# Reshaping a minibinder against ribosomal protein L17

The surface covered by this binder is a largely helical patch of 50S ribosomal protein L17 from Candidatus Woesebacteria, where exposed aromatic rings sit among lysines, arginines and serines. The binder is a 64-residue, three-helix miniprotein.

Target sequence: MKNKVFGRKLNRSRKSRNALLRSLMRAMVEHGEITTSFYKAKFLQPDAEKIMTLVKKGDLASRRIVMSKLGNDRKTVEKLFGDLARMTKSRGSGFTRITKLPKRKGDFAQMARLEWTEKAPEKKK

Starting binder: HNKPRIDDKEMDIFYNIQKSIIKESKLSRETRRRMFSALEYIYENYSYSKRVESQLLSLMVLLE

The predicted pose of the binder on its target:
């Protein structure tokens, strides 16, 4: 038996998770919050928090790690290390918050809002 | 007062089996709902490592 087959399966799952994380981070940066299923928010929240811890460090090495995690999305990374980095000054963790929302009608999953715990930097005057 | 604990090794086996079933089978809406409800019960009523939590959430997200 060769363990290499199982390793390939894990890599495919990791690619799916990375794509979800990139989409989530882009939306969070652009809108300050997202509405998604509670379980998807809980699934991705640890990864989002790790990114913000790196943003708090703010050094070049951390920036490169975040750039890699986000698939070289420069616009998103620039906003994270620019305007959004300011909200990391007052806390060491807990940069995001999940709020349960009323369930949608039918068989839809429990919905939630994932948002920055502190106000996003003002985008308009 | 502690919830029953899920063992990491047992969960690895369960996770791989459930993931294969979900991805490779055309499950009826009713079956998906039943599987989701069972996972939700486990999520709310057991204790587990963060790795097992991530596995549970991954399965629930797949079933949605």
């Amino acid at each position: 038996m060769k363990n290499k087959v199982f390793g390939r399966k894990l890599n495919r799952s990791r690619k799916s998770r990375n794509a979800l994380l990139r989409s989530l981070m882009r939306a969070m940066v652009e809108h300050g919050e997202i509405t998604t299923s509670f379980y998807k928010a809980k699934f991705l929240q640890p990864d989002a928090e790790k990114i913000m811890t790196l943003v708090k460090k703010g050094d070049l090495a951390s920036r490169r790690i975040v750039m890699s995690k986000l698939g070289n999305d420069r616009k998103t990374v620039e906003k994270l290390f620019g305007d959004l980095a300011r909200m990391t000054k007052s806390r060491g963790s807990g940069f995001t918050r999940i709020t349960k929302l009323p369930k949608r009608k039918g068989d839809f999953a429990q919905m939630a809002r994932l948002e920055w715990t502190e106000k996003a930097p003002e985008k308009k005057k | 007062h502690n919830k029953p604990r899920i063992d990491d090794k047992e969960m690895d086996i369960f996770y791989n089996i459930q993931k294969s079933i979900i991805k490779e089978s055309k499950l009826s809406r009713e079956t998906r709902r039943r599987m989701f409800s069972a996972l939700e019960y486990i999520y709310e009523n057991y204790s587990y490592s963060k790795r097992v939590e991530s596995q549970l959430l991954s399965l629930m997200v797949l079933l949605e």

All structures and outcomes here were computed by a model, with nothing measured in an assay. Each candidate added binder mutations to the working design, the best sequence up to that point, and was compared with it.

## 1. F36->Y

Binder F36, in helix 2, rested against target Y39. Predicted binding after F36->Y remained comparable. The tyrosine kept that contact and reached target F108 and A109, but without a clear benefit it was left behind.

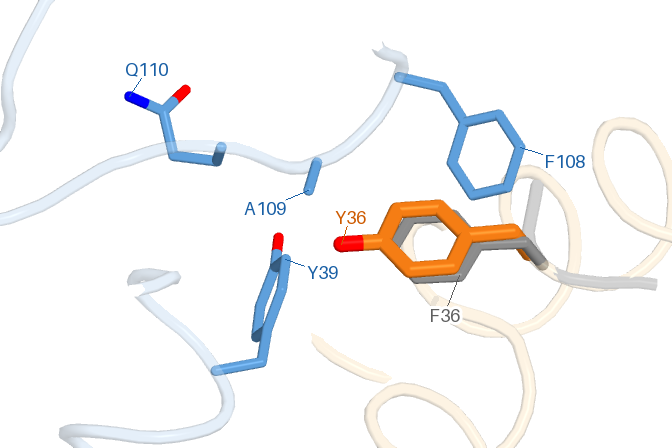
F36->Y beside target Y39, F108 and A109, with the old side chain gray, the new one orange and target residues blue. Only one of the repeated predictions is pictured each time, with dashes for its possible hydrogen bonds; the text follows the consensus of the predictions, so the two can differ.

## 2. S58->F

Binder S58, in helix 3, touched target F43. The S58->F variant was expected to bind far less tightly. The model could not place it reliably, perhaps because the ring lacked room in this setting.

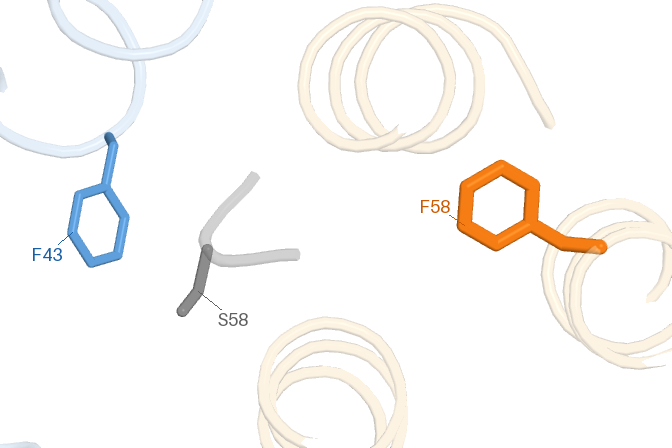
S58->F laid onto the earlier pose, near target F43.

## 3. R29->K, L57->F, E64->A

Binder R29 had no steady partner, L57 nestled against target Y39, K42 and F43, and E64 hydrogen-bonded to target S37 while touching A109. Together, the mutations seemed to hurt predicted binding badly. No dependable pose emerged. Crowding at 57 or a lost hydrogen bond at 64 could have contributed.

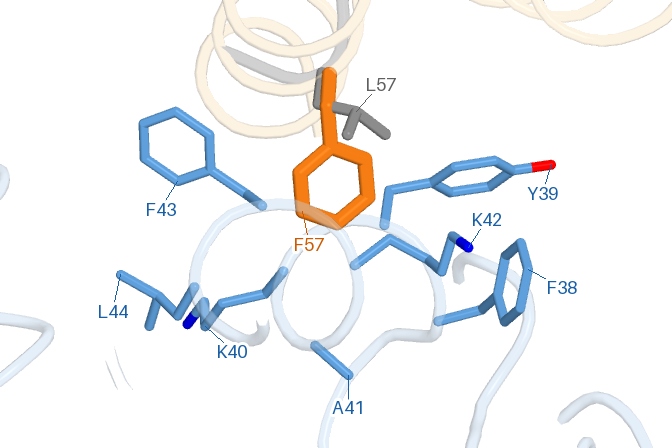
L57->F laid onto the earlier pose, near target Y39, K42 and F43.

## 4. E64->D

Consider E64->D, which shortened the terminal side chain contacting target S37 and A109. It worsened predicted binding. Aspartate kept the hydrogen bond but lost A109, suggesting that glutamate's extra reach mattered.

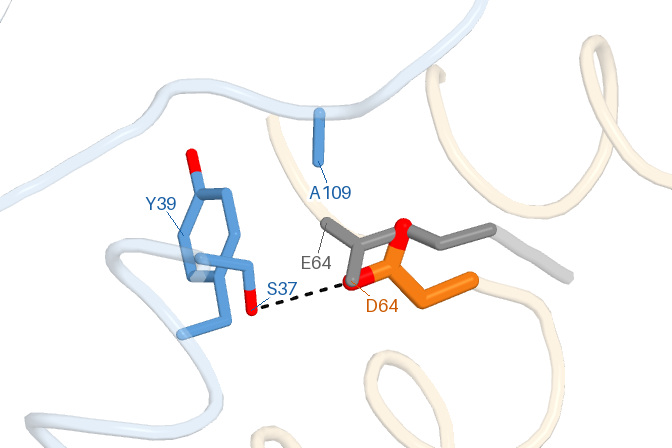
E64->D with target S37, Y39 and A109.

## 5. I13->K, K23->F, S58->F

Binder I13 and K23, in helix 1, made no steady target contact, while S58 touched target F43. According to the model, this combination likely diminished binding greatly. Its placement was uncertain, so contacts offered no explanation, and the starting design stayed in place.

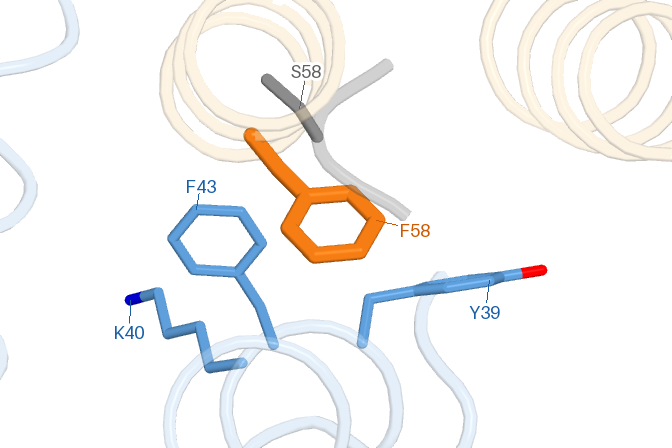
S58->F with target Y39, K40 and F43.

## 6. S20->G

Binder S20, in helix 1, had no regular target partner. Relative to the working design, S20->G made the predicted interaction stronger. Glycine made no steady contact either. It usually destabilizes helices, though removing a side chain might have let this one settle differently. The mutation was carried forward.

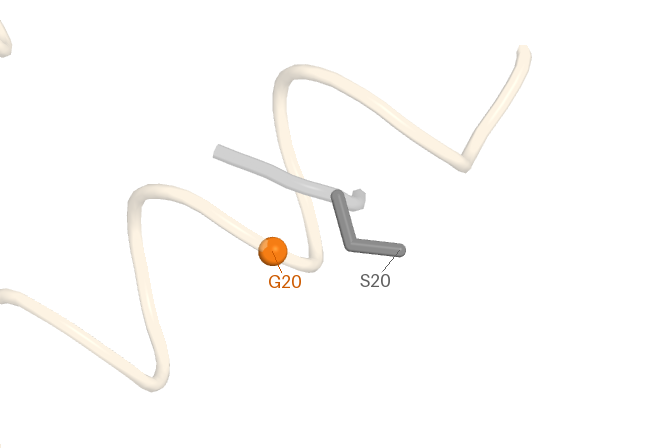
S20->G, with no target residue close enough to draw.

## 7. K19->V, K23->F, S58->F

In the working design, binder K19 grazed target S13, K23 sat near the like-charged target R12, and S58 touched target F43. Predicted binding improved after these mutations, and all were kept.

V19 brushed target K9 and S13. F23 lay against target R12 and S13, with a backbone hydrogen bond to R12, while F58 spanned target S13, R17 and F43. Binder R33 lost its salt bridge to target D107, and V61 lost touch with target F43.

Trading lysines for nonpolar residues plausibly eased repulsion and covered more of this basic surface. No single mutation can take the credit, however. Both phenylalanines had appeared in candidate 5, so their value apparently depended on the surrounding sequence, possibly G20 or V19.

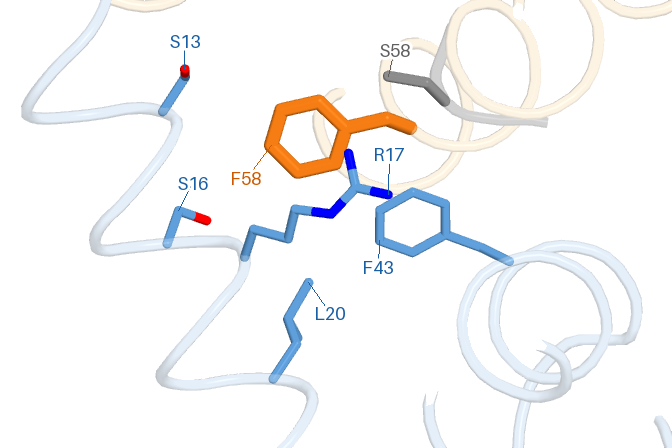
S58->F among target S13, S16, R17, L20 and F43.

## 8. F36->Y

Binder F36 still leaned on target Y39. This time, the F36->Y variant was predicted to bind much less tightly. Tyrosine touched target Y39 and F108, but the pose shifted. Despite new contacts elsewhere, binder F23 stopped packing against target R12 and S13, and V61 left target Y39. A hydroxyl tolerated in candidate 1 apparently suited the revised interface poorly.

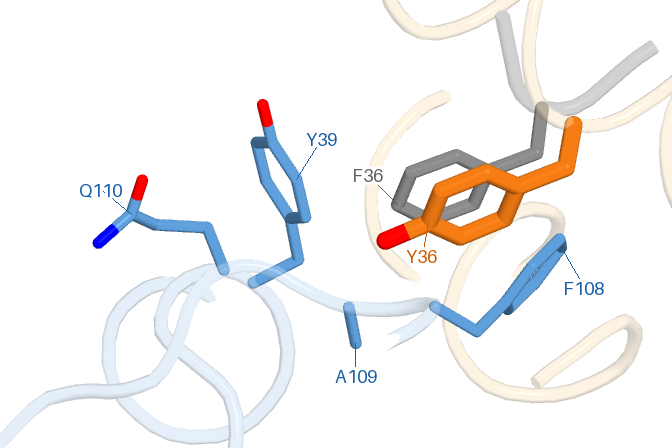
F36->Y near target Y39, F108 and A109.

## 9. Q18->M

Binder Q18, in helix 1, had no lasting target contact. Q18->M seemed to do nothing to predicted binding. Methionine found no partner either, and it was not adopted.

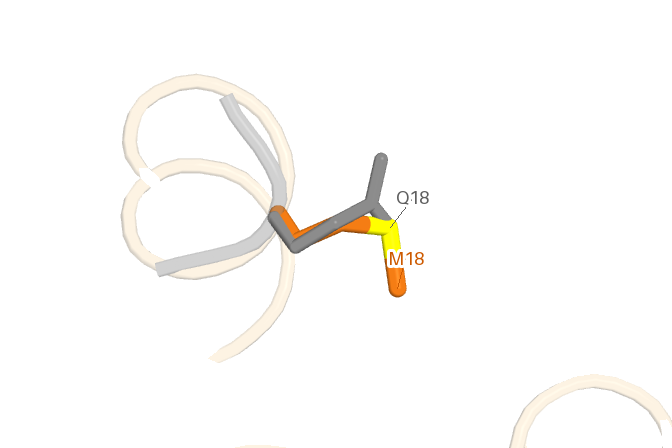
Q18->M, with no target residue within drawing range.

## 10. R33->L, E40->K, L57->Y

Consider R33->L, E40->K and L57->Y together. Binder R33 touched target F108, E40 hydrogen-bonded to and lay against target Y39, and L57 met target Y39, K42 and F43. Predicted binding worsened sharply. L33 and Y57 kept their partners, but K40 only skimmed Y39. Losing that hydrogen bond while adding positive charge against a basic target was a plausible, unisolated cause.

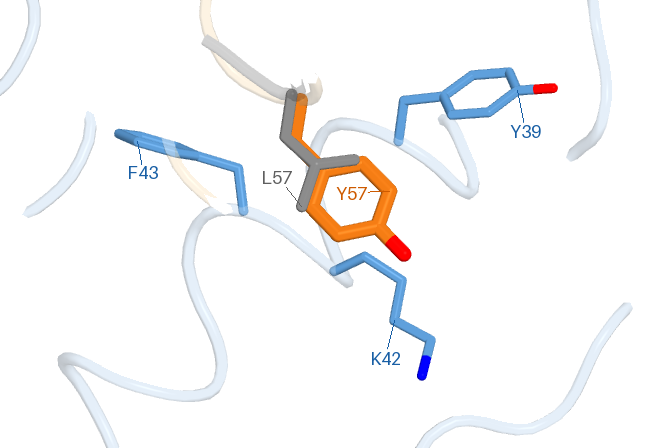
L57->Y with target Y39, K42 and F43.

## 11. F36->S, Y43->F, L62->Q

Binder F36 and Y43 both pressed against target Y39, while L62 grazed target S16. From the model's account, these mutations likely weakened binding severely. F43 and Q62 in the binder kept their predecessors' contacts, but S36 lost its hold. Stripping a ring from around target Y39 may have outweighed a new salt bridge between binder E53 and target K42.

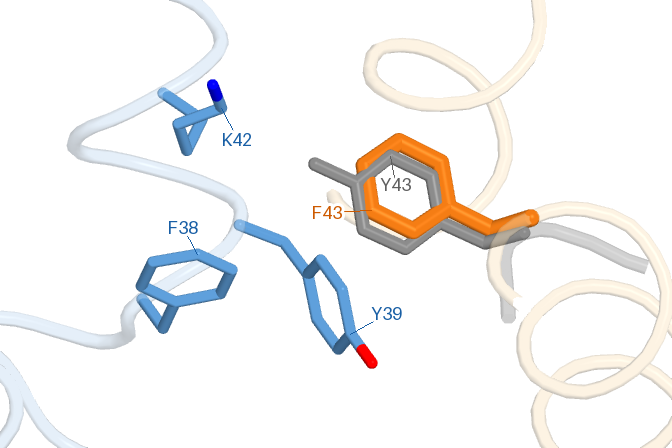
Y43->F beside target F38, Y39 and K42.

## 12. F23->H, R33->Y, E44->N

Binder F23 engaged target R12 and S13, R33 touched target F108, and E44 brushed target Y39. Compared with the working design, these mutations made the predicted interaction weaker. Y33 and N44 retained their contacts, but H23 only skimmed target K9, R12 and S13, without the backbone hydrogen bond. Binder F58 also left target S13. The smaller, more polar histidine may have held this edge less well.

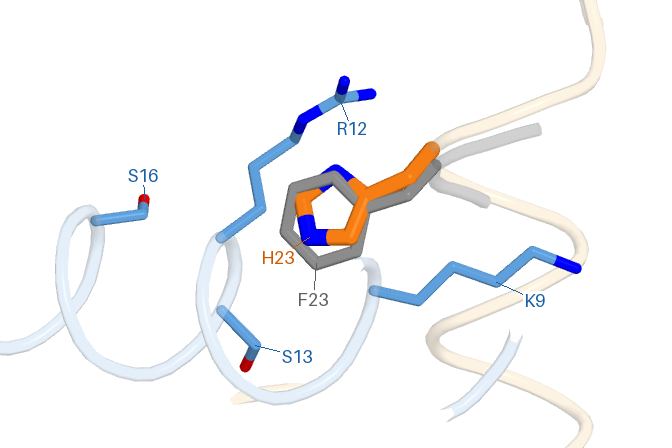
F23->H near target K9, R12, S13 and S16.

## 13. V19->A, F58->L, V61->E

Binder V19 brushed target K9 and S13, F58 spanned target S13, R17 and F43, and V61 lay against target Y39 and K40. Predicted binding deteriorated greatly, and no trustworthy pose remained. Shrinking nonpolar side chains and putting a charge in a packed position could both have been costly.

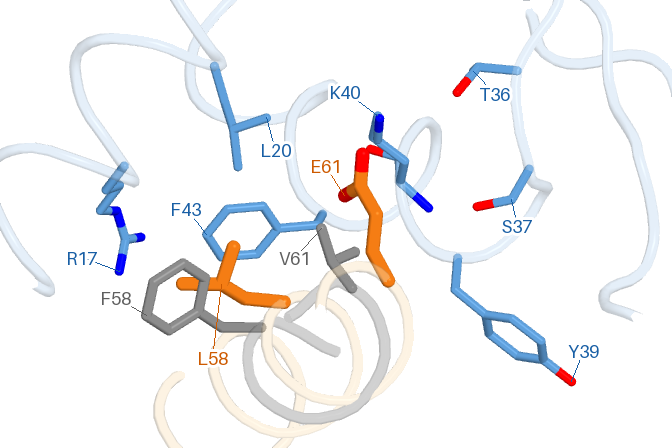
F58->L and V61->E laid onto the earlier pose, near target R17, Y39, K40 and F43.

## 14. E10->A

Binder E10, in helix 1, made no steady target contact. The E10->A variant was expected to bind far more weakly. Alanine made none either, yet the pose moved: binder I22 met target K9 while F23 lost its packing against target R12 and S13. Local contacts did not explain the shift, though removing negative charge might have mattered.

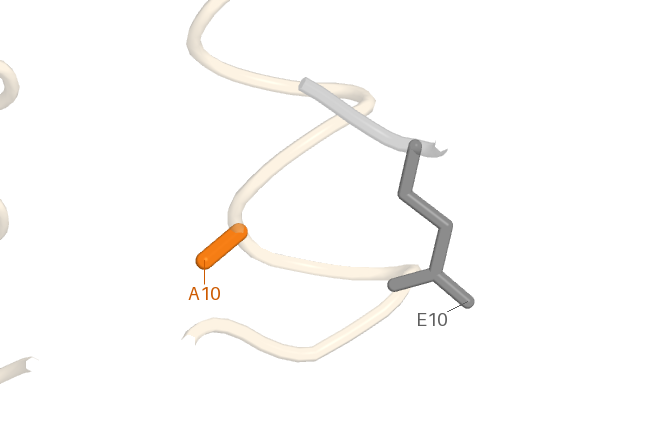
E10->A, with the old binder laid onto the new pose and no target residue close enough to draw.

## 15. D12->N

Binder D12, also in helix 1, lacked a steady target partner. D12->N seemed to hurt in the prediction. Asparagine gained no contact and is similar in shape, so weaker long-range attraction to the basic target was one possible reason.

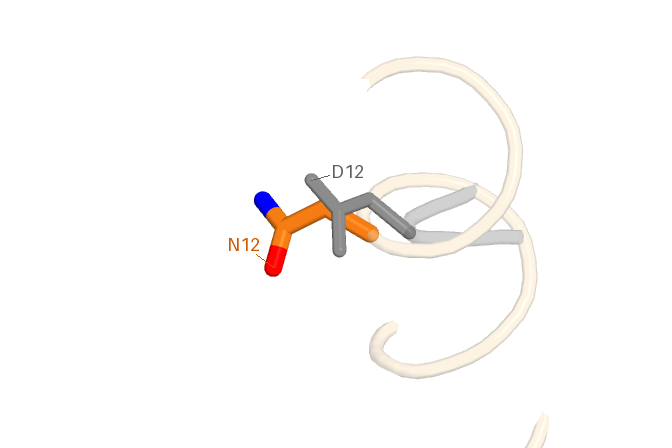
D12->N, with no target residue near enough to show.

## 16. I13->K

Consider I13->K, at a binder position with no regular target contact. It left predicted binding about the same and was not kept. Lysine also found no partner, so added positive charge was evidently tolerable here.

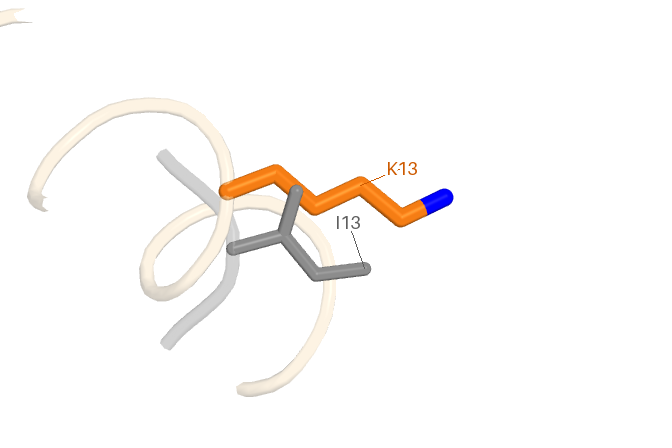
I13->K, with no target residue in drawing range.

## 17. E40->K, L62->F, E64->K

Binder E40 and E64 hydrogen-bonded to target Y39 and S37, respectively, and L62 grazed target S16. By the model's reckoning, these mutations likely diminished binding drastically. F62 settled against target S16 and L20, but both hydrogen bonds vanished, and binder V61 traded target Y39 for F43. The extra packing probably could not offset the charge reversals.

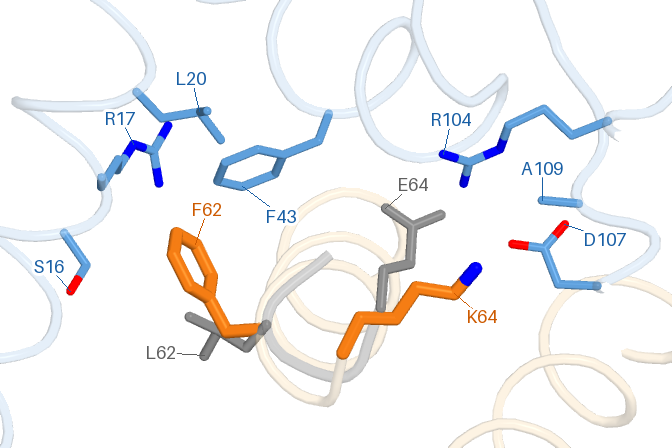
L62->F and E64->K near target S16, L20, R104 and A109.

## What the target wants

The best design was candidate 7, carrying K19->V, S20->G, K23->F and S58->F. Its interface was confidently modelled, and its predicted binding far exceeded that of the start.

Final binder: HNKPRIDDKEMDIFYNIQVGIIFESKLSRETRRRMFSALEYIYENYSYSKRVESQLLFLMVLLE

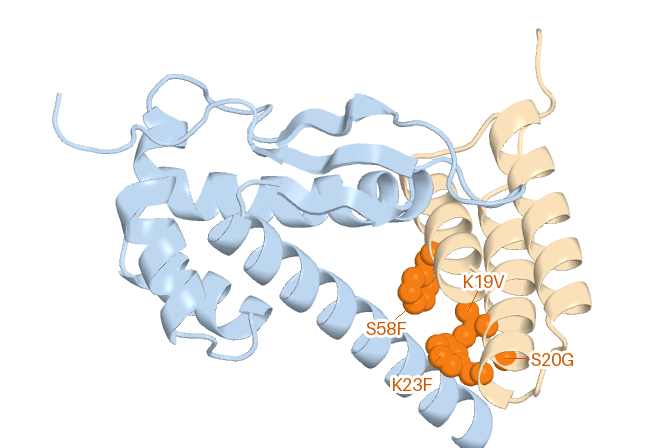
The final complex, with the target pale blue, the binder pale orange and side chains differing from the start as orange spheres.

The predictions favor a close-fitting collar around target Y39: aromatic rings at binder 36 and 43, aliphatic side chains at L57, M60 and V61, and a hydrogen bond from E40. Binder E64 suits target S37 better than a shorter acid, while R33 rests against target F108.

Along the target's N-terminal stretch, they favor phenylalanines at binder 23 and 58, covering target R12, S13, R17 and F43, in the company of V19 and G20. Binder N16 and E24 extend the interface to target F6 and K9.

The predictions argue against removing the binder's acids, even E10 and D12 away from the contact surface. Tyrosine at binder 36 was at best neutral. Combinations with rings at 57, lysine at 40 or 64, serine at 36 or glutamate at 61 all fared poorly, though none of those mutations was tested alone.